# Fitting a nanobody to a DUF4443 surface

How does a binder cover a surface that is partly greasy and partly polar? Hydrocarbon side chains favor being hidden from water, but a polar group buried alongside them needs a new partner. The target, a DUF4443 domain-containing protein from Thermoplasmata, poses this problem with aromatic and aliphatic side chains beside exposed backbone. Every structure and outcome here is a computer prediction, not a measurement.

Target sequence: MLILDRDVLPTNSSYTDADVAYVLIYLNSRSHVSRSELSNYLCIGEGSFRGLLSIMVDAGLVGIHRKGIYMMENGRKMYLKMGIRPVDIDIGFTLGTYNQGIKVFAAAGKIGDGMEQVKVSTAYGGVGCTTWVMKNDQIHMPPHWEFSRSNVDASEKIMDEADMHNGDVFLMCGAESPRAARVAAMMVALDLVG

Starting nanobody: QVQLQESGGGLVQAGGSLRLSCAASGNTSRIFLMGWYRQAPGKEREFVAAISNSGDTSYADSVKGRFTISRDNAKNTVYLQMNSLKPEDTAVYYCASIGLGYWGQGTQVTVSS

In silico complex, binder last:
């Protein structure tokens, strides 16, 4: 699913495939969005945003109009294929000063003991990753913690706010800044989607 | 980097008690959720108990009322008080920093009938 080739990116670029995904998610519910609105949403500088935008335009994901930036057909196809939805939730099982929840559709079969999710999160500036899986109408934490049996309130909140169905994954990544949490969570989600 | 060291395992009669300790060392400033898992021979590792930074606890149904998890944040140590032990509690017990991916090497608990 990744668009940014790490071998050809500027070494000091401040953006990743997480930012590509967030732009597509943001544009999905909007017709045209200004450059400044998107760069503020991503919390990256104008120069970095211009670099990201150039790549996304060249890849045919977004277009530029005098009304703003809009999602193109290939961007919409990528958005639909991702099956990723950021979710802001307070459930008390957080790892950082700042935390970002994220739902990944139908990814439960790719979850092992949760260690790969932690590894990806920390590689992208997170302090870890808590992983929940919806299975048999219950929320589980790998390995083999039937979380919903002893954590009813937290489980119901995850189910309701993330709109969880059997086979779905919910992730929570912590970090020392809001942007780091957002990036880590999205990179874990993108790794799951493949 | 965090290291977790379990202690307190051993041999005990059914109905007896043991207290496990898990000392955390290294960069421990971000250990918010700690737990215990166990693995009996030929079985998968299973959840036992967890405690959050705020002191909220969770227990597996099989140990509720018999086991108590607690923490001493000043010592970076988590405890598992195991009472009314049964032979089916026999396992290697692992301490974990849930969500951070650190595990101890385990401590053996053997409950004789």
């Amino acid at each position: 699913m990744l668009i940014l080739d790490r071998d050809v990116l500027p070494t000091n670029s401040s953006y990743t495939d997480a930012d590509v995904a967030y732009v597509l998610i943001y544009l999905n519910s909007r017709s045209h969005v200004s450059r400044s609105e998107l760069s503020n949403y991503l919390c990256i500088g104008e120069g970095s945003f211009r670099g990201l935008l150039s790549i996304m335009v060249d890849a045919g994901l977004v277009g530029i109009h005098r009304k703003g930036i809009y999602m193109m057909e290939n961007g919409r196809k990528m958005y639909l294929k991702m099956g990723i939805r950021p979710v802001d939730i307070d459930i008390g099982f957080t790892l950082g000063t700042y935390n970002q929840g994220i739902k990944v559709f139908a990814a439960a079969g790719k979850i092992g003991d949760g260690m790969e999710q932690v590894k990806v999160s920390t590689a992208y500036g997170g302090v870890g990753c808590t992983t929940w899986v919806m299975k048999n109408d219950q929320i589980h934490m790998p390995p083999h913690w039937e979380f919903s049996r002893s954590n009813v309130d937290a489980s119901e909140k995850i189910m309701d706010e993330a709109d969880m169905h059997n086979g779905d994954v919910f992730l929570m990544c912590g970090a020392e800044s809001p942007r780091a949490a957002r990036v880590a969570a999205m990179m874990v989600a993108l790794d799951l989607v493949g | 980097q965090v290291q977790l060291q379990e202690s307190g395992g051993g041999l005990v009669q059914a109905g007896g008690s043991l207290r496990l300790s898990c000392a955390a060392s290294g960069n421990t400033s971000r250990i918010f959720l700690m737990g215990w898992y166990r693995q009996a021979p030929g079985k998968e590792r299973e959840f036992v108990a967890a405690i959050s930074n705020s002191g909220d606890t969770s227990y597996a149904d099989s140990v509720k009322g018999r086991f108590t998890i607690s923490r001493d944040n000043a010592k970076n140590t988590v405890y598992l008080q195991m009472n009314s032990l049964k032979p089916e509690d026999t396992a290697v017990y692992y301490c974990a920093s849930i969500g951070l991916g650190y595990w101890g090497q385990g401590t053996q608990v053997t409950v004789s009938s």

Numbering is sequential along each chain, not by an antibody scheme. Edits are always in the binder, and each mutant is built from and compared with the working design, the best so far.

## CDR3 and its CDR1 neighbors

Problem: Binder Leu100 rests on target Leu95, while binder Gly101 grazes target Met115 and Val118. What does L100W/G101R do?

Solution: Computed binding goes down, and no reliable pose emerges. Crowding is plausible, though either edit could be responsible.

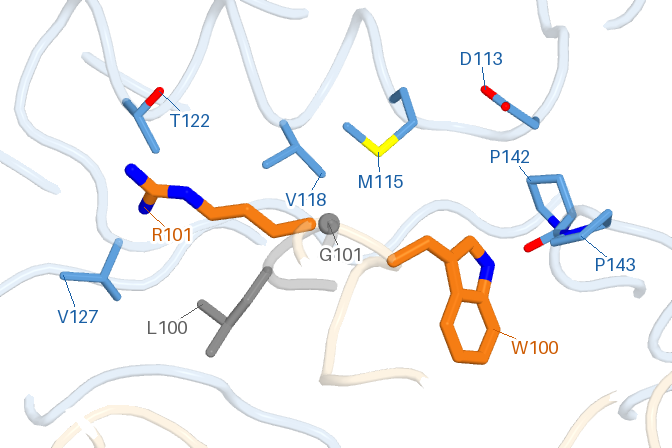
L100W/G101R, laid onto the earlier pose near target Met115, Val118 and Val127, with old side chains gray, new ones orange and target residues blue. Dashes in these pictures mark polar contacts in a single prediction; the description keeps to bonds found in a majority of the models.

Problem: What if L100D alone replaces the leucine touching target Leu95?

Solution: The mutant ranks far lower, with its placement uncertain. A carboxylate probably pays heavily to shed water among nonpolar neighbors.

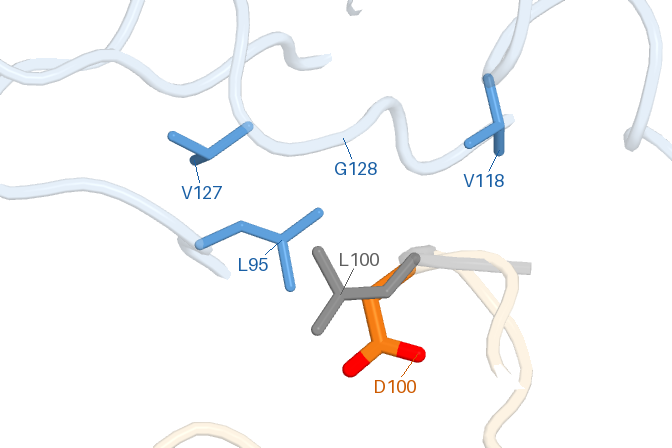
L100D beside target Leu95, Val118 and Val127.

Problem: In CDR1, Phe32 touches target Leu95 and Leu33 touches target Phe93. How does F32Y/L33I fare?

Solution: The ranking hardly moves, so the start remains the working design. Tyr32 meets target Phe93 and hydrogen-bonds to the Thr94 backbone, while Ile33 meets target Met141 and Trp145. Binder Arg30 trades its salt bridge with target Glu176 for contact with Leu95. Gains and losses may cancel.

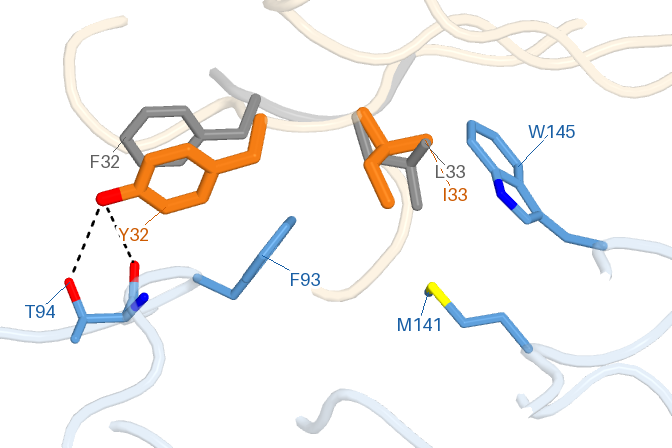
F32Y/L33I near target Phe93, Thr94, Met141 and Trp145, with the old binder laid onto the new pose.

## The Trp145 patch and CDR3

Problem: Ser58 in CDR2 lies against target Trp145. What follows from S58F?

Solution: It ranks lower and has no dependable pose. A bulky, wholly nonpolar ring may fit this spot poorly.

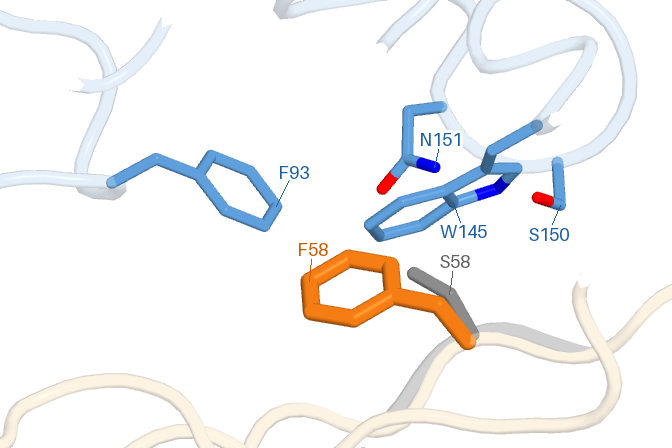
S58F, laid onto the earlier pose near target Trp145 and Ser150.

Problem: Binder Gly99 makes a backbone-to-backbone hydrogen bond with target Cys129. What is the effect of G99D?

Solution: Computed binding goes down, leaving the pose unresolved. A charge so close to the target's strand may be hard to keep hydrated.

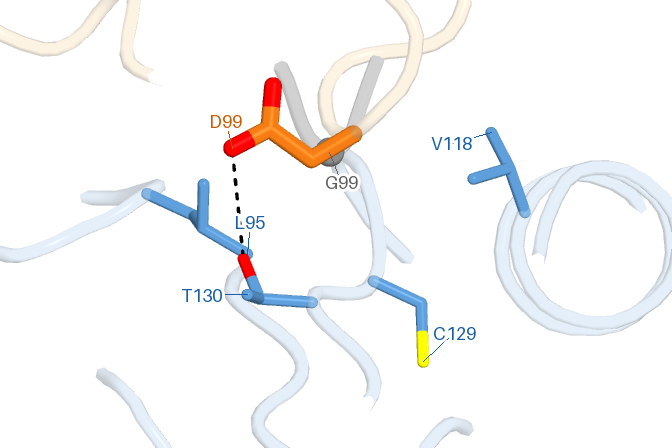
G99D beside target Leu95, Cys129 and Thr130.

Problem: Gly101 only brushes target Met115 and Val118. How does G101Y compare?

Solution: This mutant ranks lower and cannot be placed reliably. The target's helix may leave little room, or the loop may need glycine's flexibility.

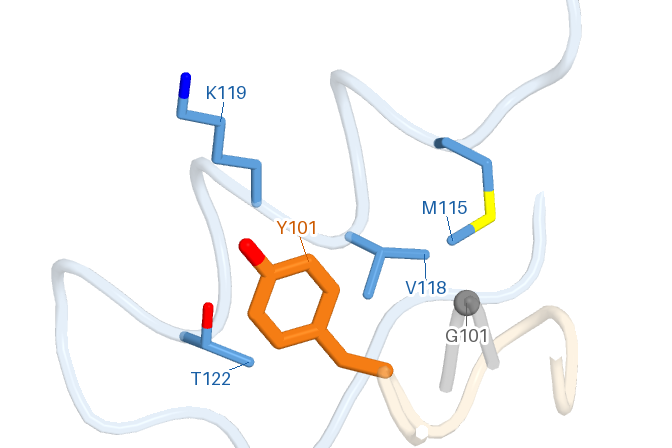
G101Y beside target Met115 and Val118.

Problem: L33V/L100A shortens the leucines touching target Phe93 and Leu95, respectively. What happens?

Solution: Down goes computed binding, with no trustworthy pose. Lost packing could explain it, but the edits cannot be separated.

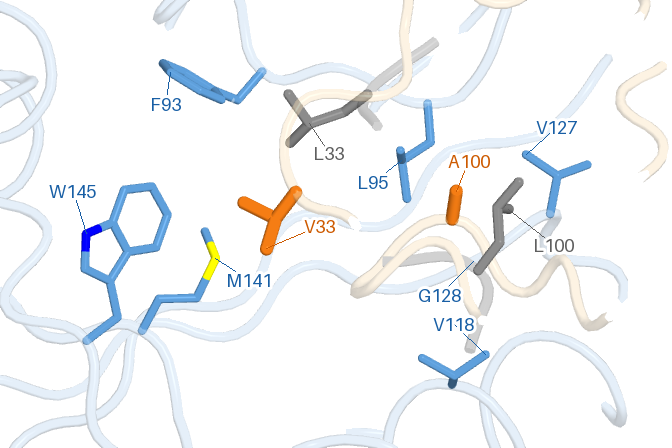
L33V/L100A near target Phe93, Leu95 and Trp145.

Problem: L100E puts a longer acid where leucine meets target Leu95. Does length matter?

Solution: Computed binding goes down sharply, as with aspartate, and the pose is again uncertain. Their shared negative charge is the likely liability.

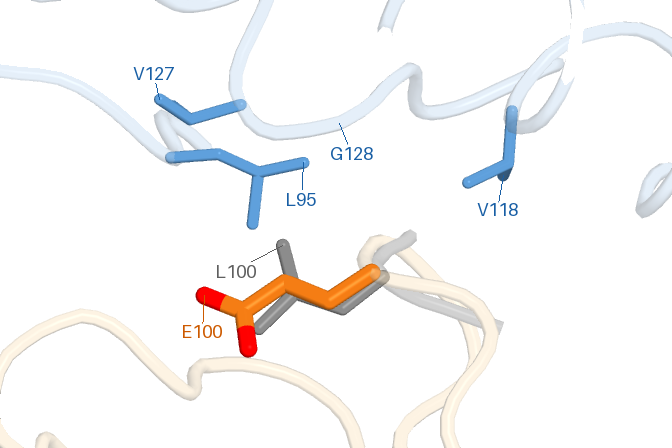
L100E beside target Leu95, Val118 and Val127.

Problem: What does S58G do by removing the side chain against target Trp145?

Solution: Computed binding holds about level, and the edit is not kept. Gly58 only skims Trp145, while binder Arg30 gains contact with target Leu95. Serine's side chain apparently contributes little.

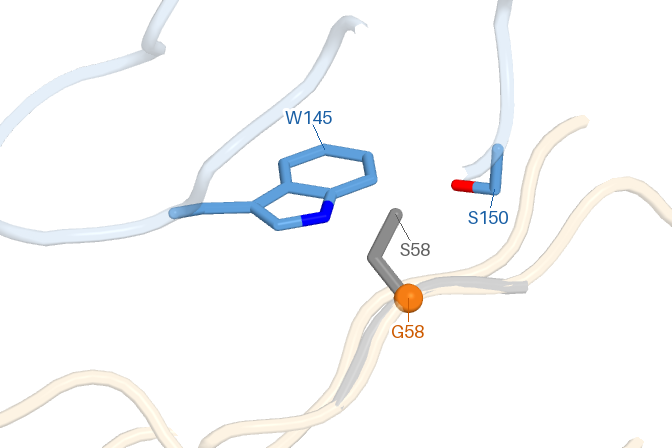
S58G near target Trp145 and Ser150, with the old binder laid onto the new pose.

Problem: And if S58L replaces that serine beside target Trp145?

Solution: The mutant ranks lower, without a settled pose. As with phenylalanine, purely nonpolar bulk seems unsuitable.

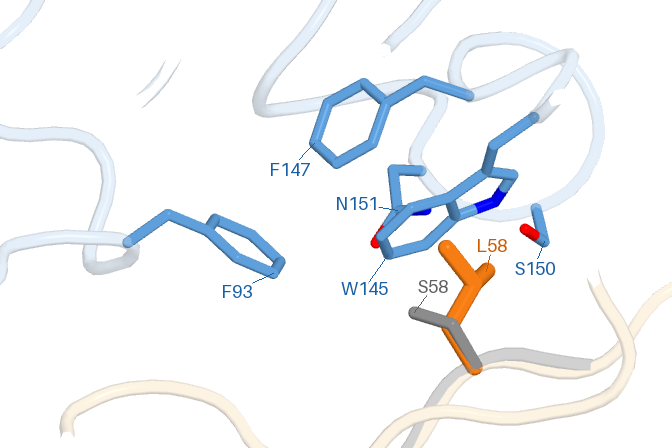
S58L, laid onto the earlier pose near target Trp145 and Phe147.

## The three loops and the Cys129 strand

Problem: Binder Arg30 forms a salt bridge with target Glu176, and Gly101 grazes target Met115 and Val118. What comes of R30H/G101Y?

Solution: Computed binding goes down, and the placement is unclear. G101Y already ranks lower alone, so histidine's share is unknown.

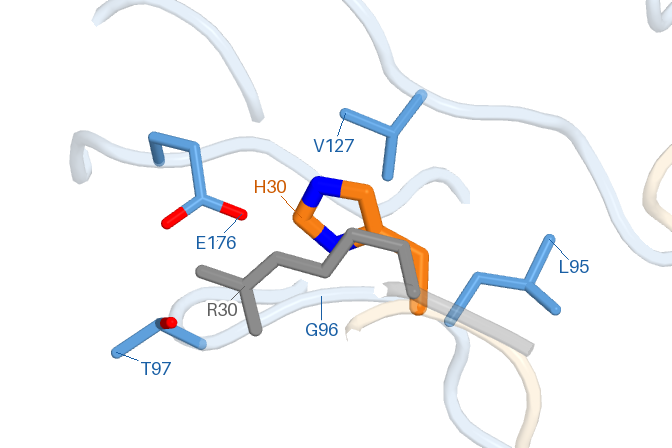
R30H near target Leu95, Gly96 and Glu176.

Problem: S58E/G101F alters the serine against target Trp145 and the glycine near target Met115 and Val118. Where does it rank?

Solution: Lower, with no reliable pose. The ring at 101 may behave like tyrosine there, although the acid could also contribute.

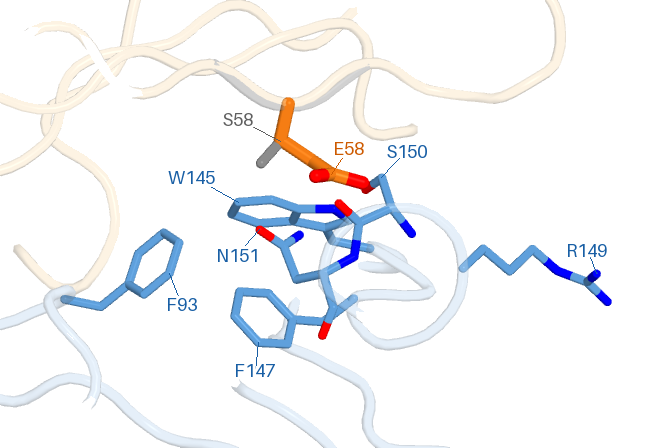
S58E, laid onto the earlier pose near target Trp145, Arg149 and Ser150.

Problem: Phe32 touches target Leu95, and Gly99 pairs with the backbone of target Cys129. What does F32Y/G99Q do?

Solution: Computed binding goes up greatly, making this the working design. The pose shifts. Tyr32 lies against target Phe93, Thr94 and Leu95 and hydrogen-bonds to the Thr94 backbone. Gln99 keeps the Cys129 bond, contacts target Leu95, Thr130 and Met141, and hydrogen-bonds to Thr130. Binder Asp56 also gains a hydrogen bond to target Trp145.

Both new side chains combine packing surface with an uncharged polar tip, which plausibly suits this mixed site. Neither edit is tested alone, so they share the credit.

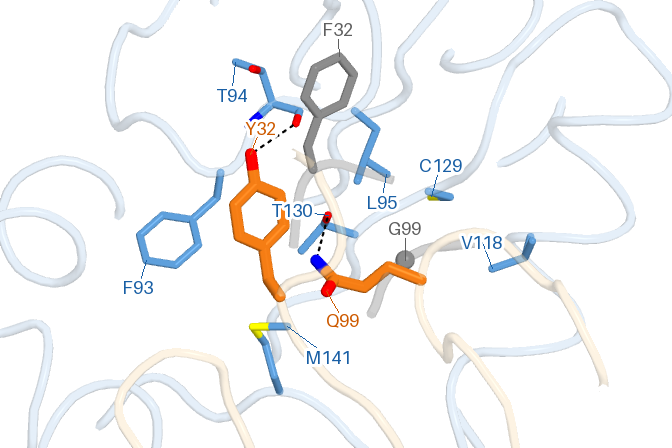
F32Y/G99Q among target Phe93, Thr94, Leu95, Cys129 and Thr130.

Problem: Binder Leu33 now touches target Met141 and Trp145. What about L33F?

Solution: It ranks higher and is carried forward. Phe33 keeps both partners and adds target Phe93 and Phe147, probably filling an aromatic hollow more completely. Binder Ala50 and Ser58 gain contact with Trp145, though Gln99 loses its hydrogen bond to target Thr130.

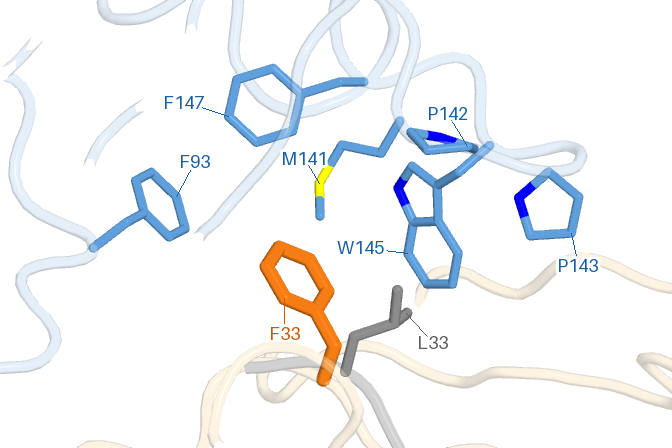
L33F among target Phe93, Met141, Trp145 and Phe147.

Problem: Ser58 touches target Trp145 and hydrogen-bonds to the His144 backbone. Gln99 touches target Leu95 and Thr130 while pairing with Cys129. How does S58D/Q99F fare?

Solution: Computed binding goes down steeply. Asp58 contacts His144 and Trp145, bonding to the latter's backbone. Phe99 keeps the Cys129 bond and reaches target Met141 and Pro142 but leaves Leu95, and binder Asp56 loses its packing on target Ser150. Contacts remain plentiful, so they do not readily explain the drop.

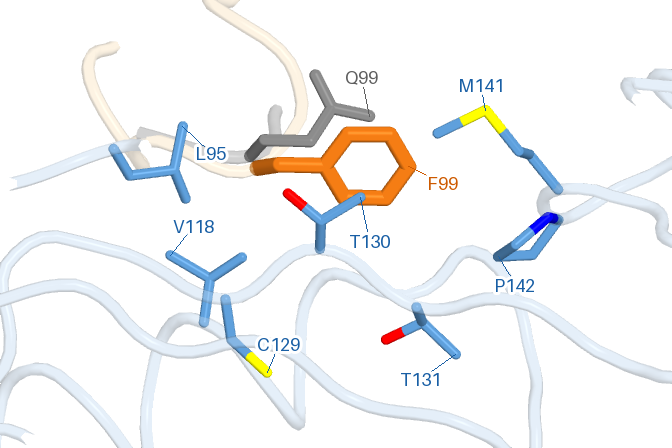
Q99F near target Cys129, Thr130, Met141 and Pro142.

Problem: Binder Asp56 touches target Trp145 and hydrogen-bonds to Ser150, while Gln99 still meets target Leu95, Thr130 and Cys129. What does D56S/Q99D do?

Solution: The pair ranks much lower. Ser56 hydrogen-bonds to Trp145 and Ser150, and Asp99 to Thr130 and the Cys129 backbone. However, positions 99 and 32 both lose Leu95, and binder Arg30 loses its bridge to target Glu176. The result echoes G99D, suggesting a cost for acid at 99, although D56S may matter too.

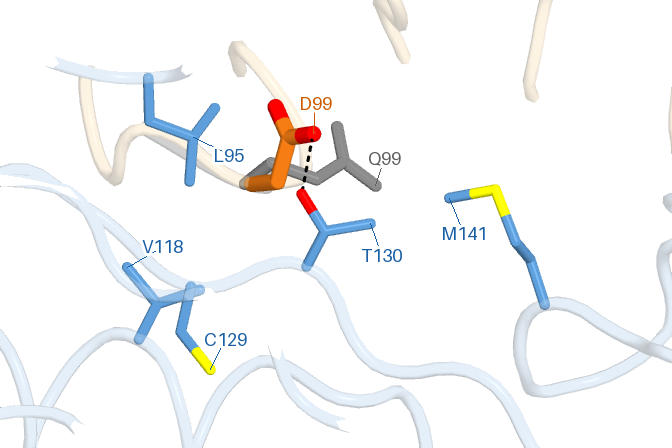
Q99D near target Leu95, Cys129 and Thr130.

## The loops around His144 and Leu95

Problem: Ser58 bonds to the backbone of target His144 and touches Trp145, while Leu100 rests on target Leu95. What follows from S58H/L100N?

Solution: Computed binding goes up, and both edits enter the working design. His58 lies against His144 and Trp145 and hydrogen-bonds to the backbone of target Pro143. Asn100 only grazes target Leu95 and Val127. Histidine may suit because its ring can both pack and hydrogen-bond, though neither edit is isolated. Position 100 evidently can do without leucine here, which supports charge as the trouble with the acids.

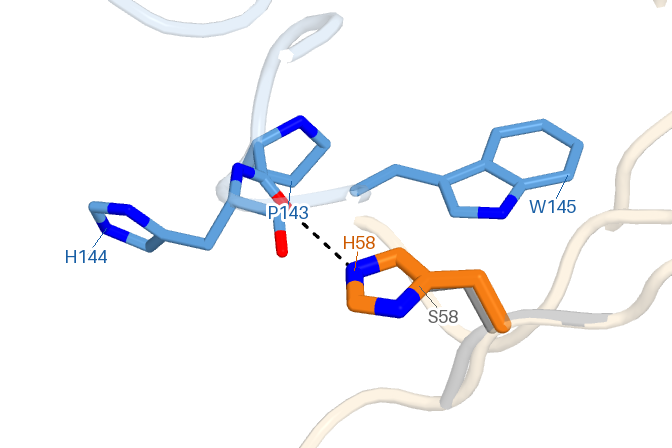
S58H beside target Pro143, His144 and Trp145.

Problem: Binder Arg30 now hydrogen-bonds to target Thr94 and Gly96 and touches Leu95, while His58 engages target Pro143, His144 and Trp145. How does R30L/H58W compare?

Solution: It ranks far lower. Leu30 retains only Leu95, and Trp58 only Trp145. Binder Phe33 loses target Phe147, and binder Ala50 and Ser52 leave Trp145. Lost hydrogen bonds and loosened packing probably both contribute, even though Gln99 regains its bond to target Thr130.

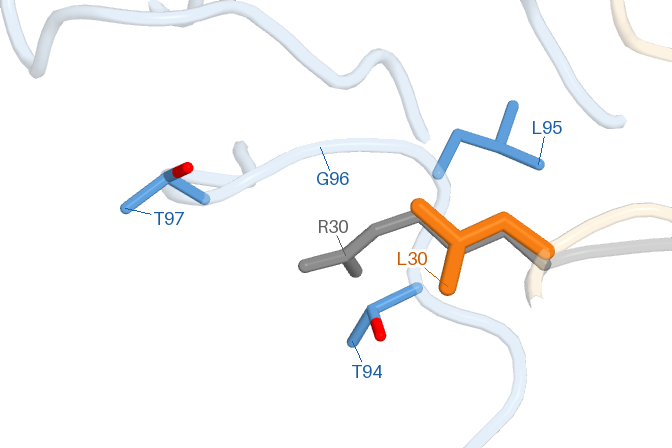
R30L beside target Thr94, Leu95 and Gly96.

## What this target wants

The best design carries F32Y/L33F/S58H/G99Q/L100N. It ranks far higher than the start, and its interface is predicted with confidence.

Final nanobody: QVQLQESGGGLVQAGGSLRLSCAASGNTSRIYFMGWYRQAPGKEREFVAAISNSGDTHYADSVKGRFTISRDNAKNTVYLQMNSLKPEDTAVYYCASIQNGYWGQGTQVTVSS

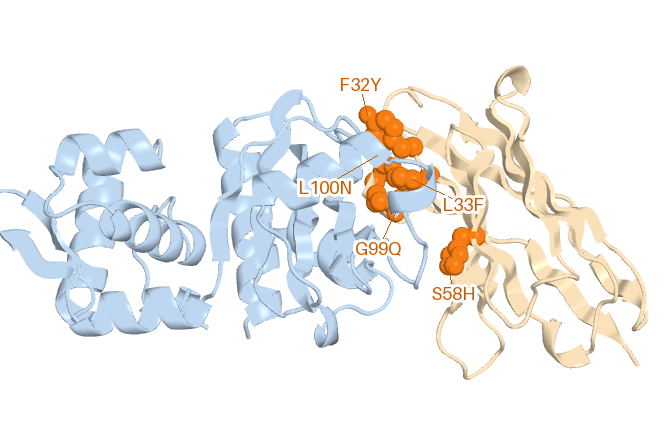
The final complex, with the target pale blue, the binder pale orange and side chains that differ from the start as orange spheres.

The predictions favor phenylalanine at binder position 33, among target Phe93, Met141, Trp145 and Phe147. Around it they favor side chains that both pack and hydrogen-bond: Arg30 and Tyr32 along the target's Thr94 loop, His58 at target Pro143 to Trp145, and Asp56 at target Trp145 and Ser150, with a salt bridge to Arg149. Position 99 does best with uncharged glutamine, packing on target Leu95, Thr130 and Met141 while its backbone pairs with Cys129. Framework Tyr37 and Trp103 cover target Met115, and Phe47 covers target Pro143.

The predictions disfavor acids at binder positions 99 and 100, purely nonpolar bulk at 58, and large replacements for Gly101.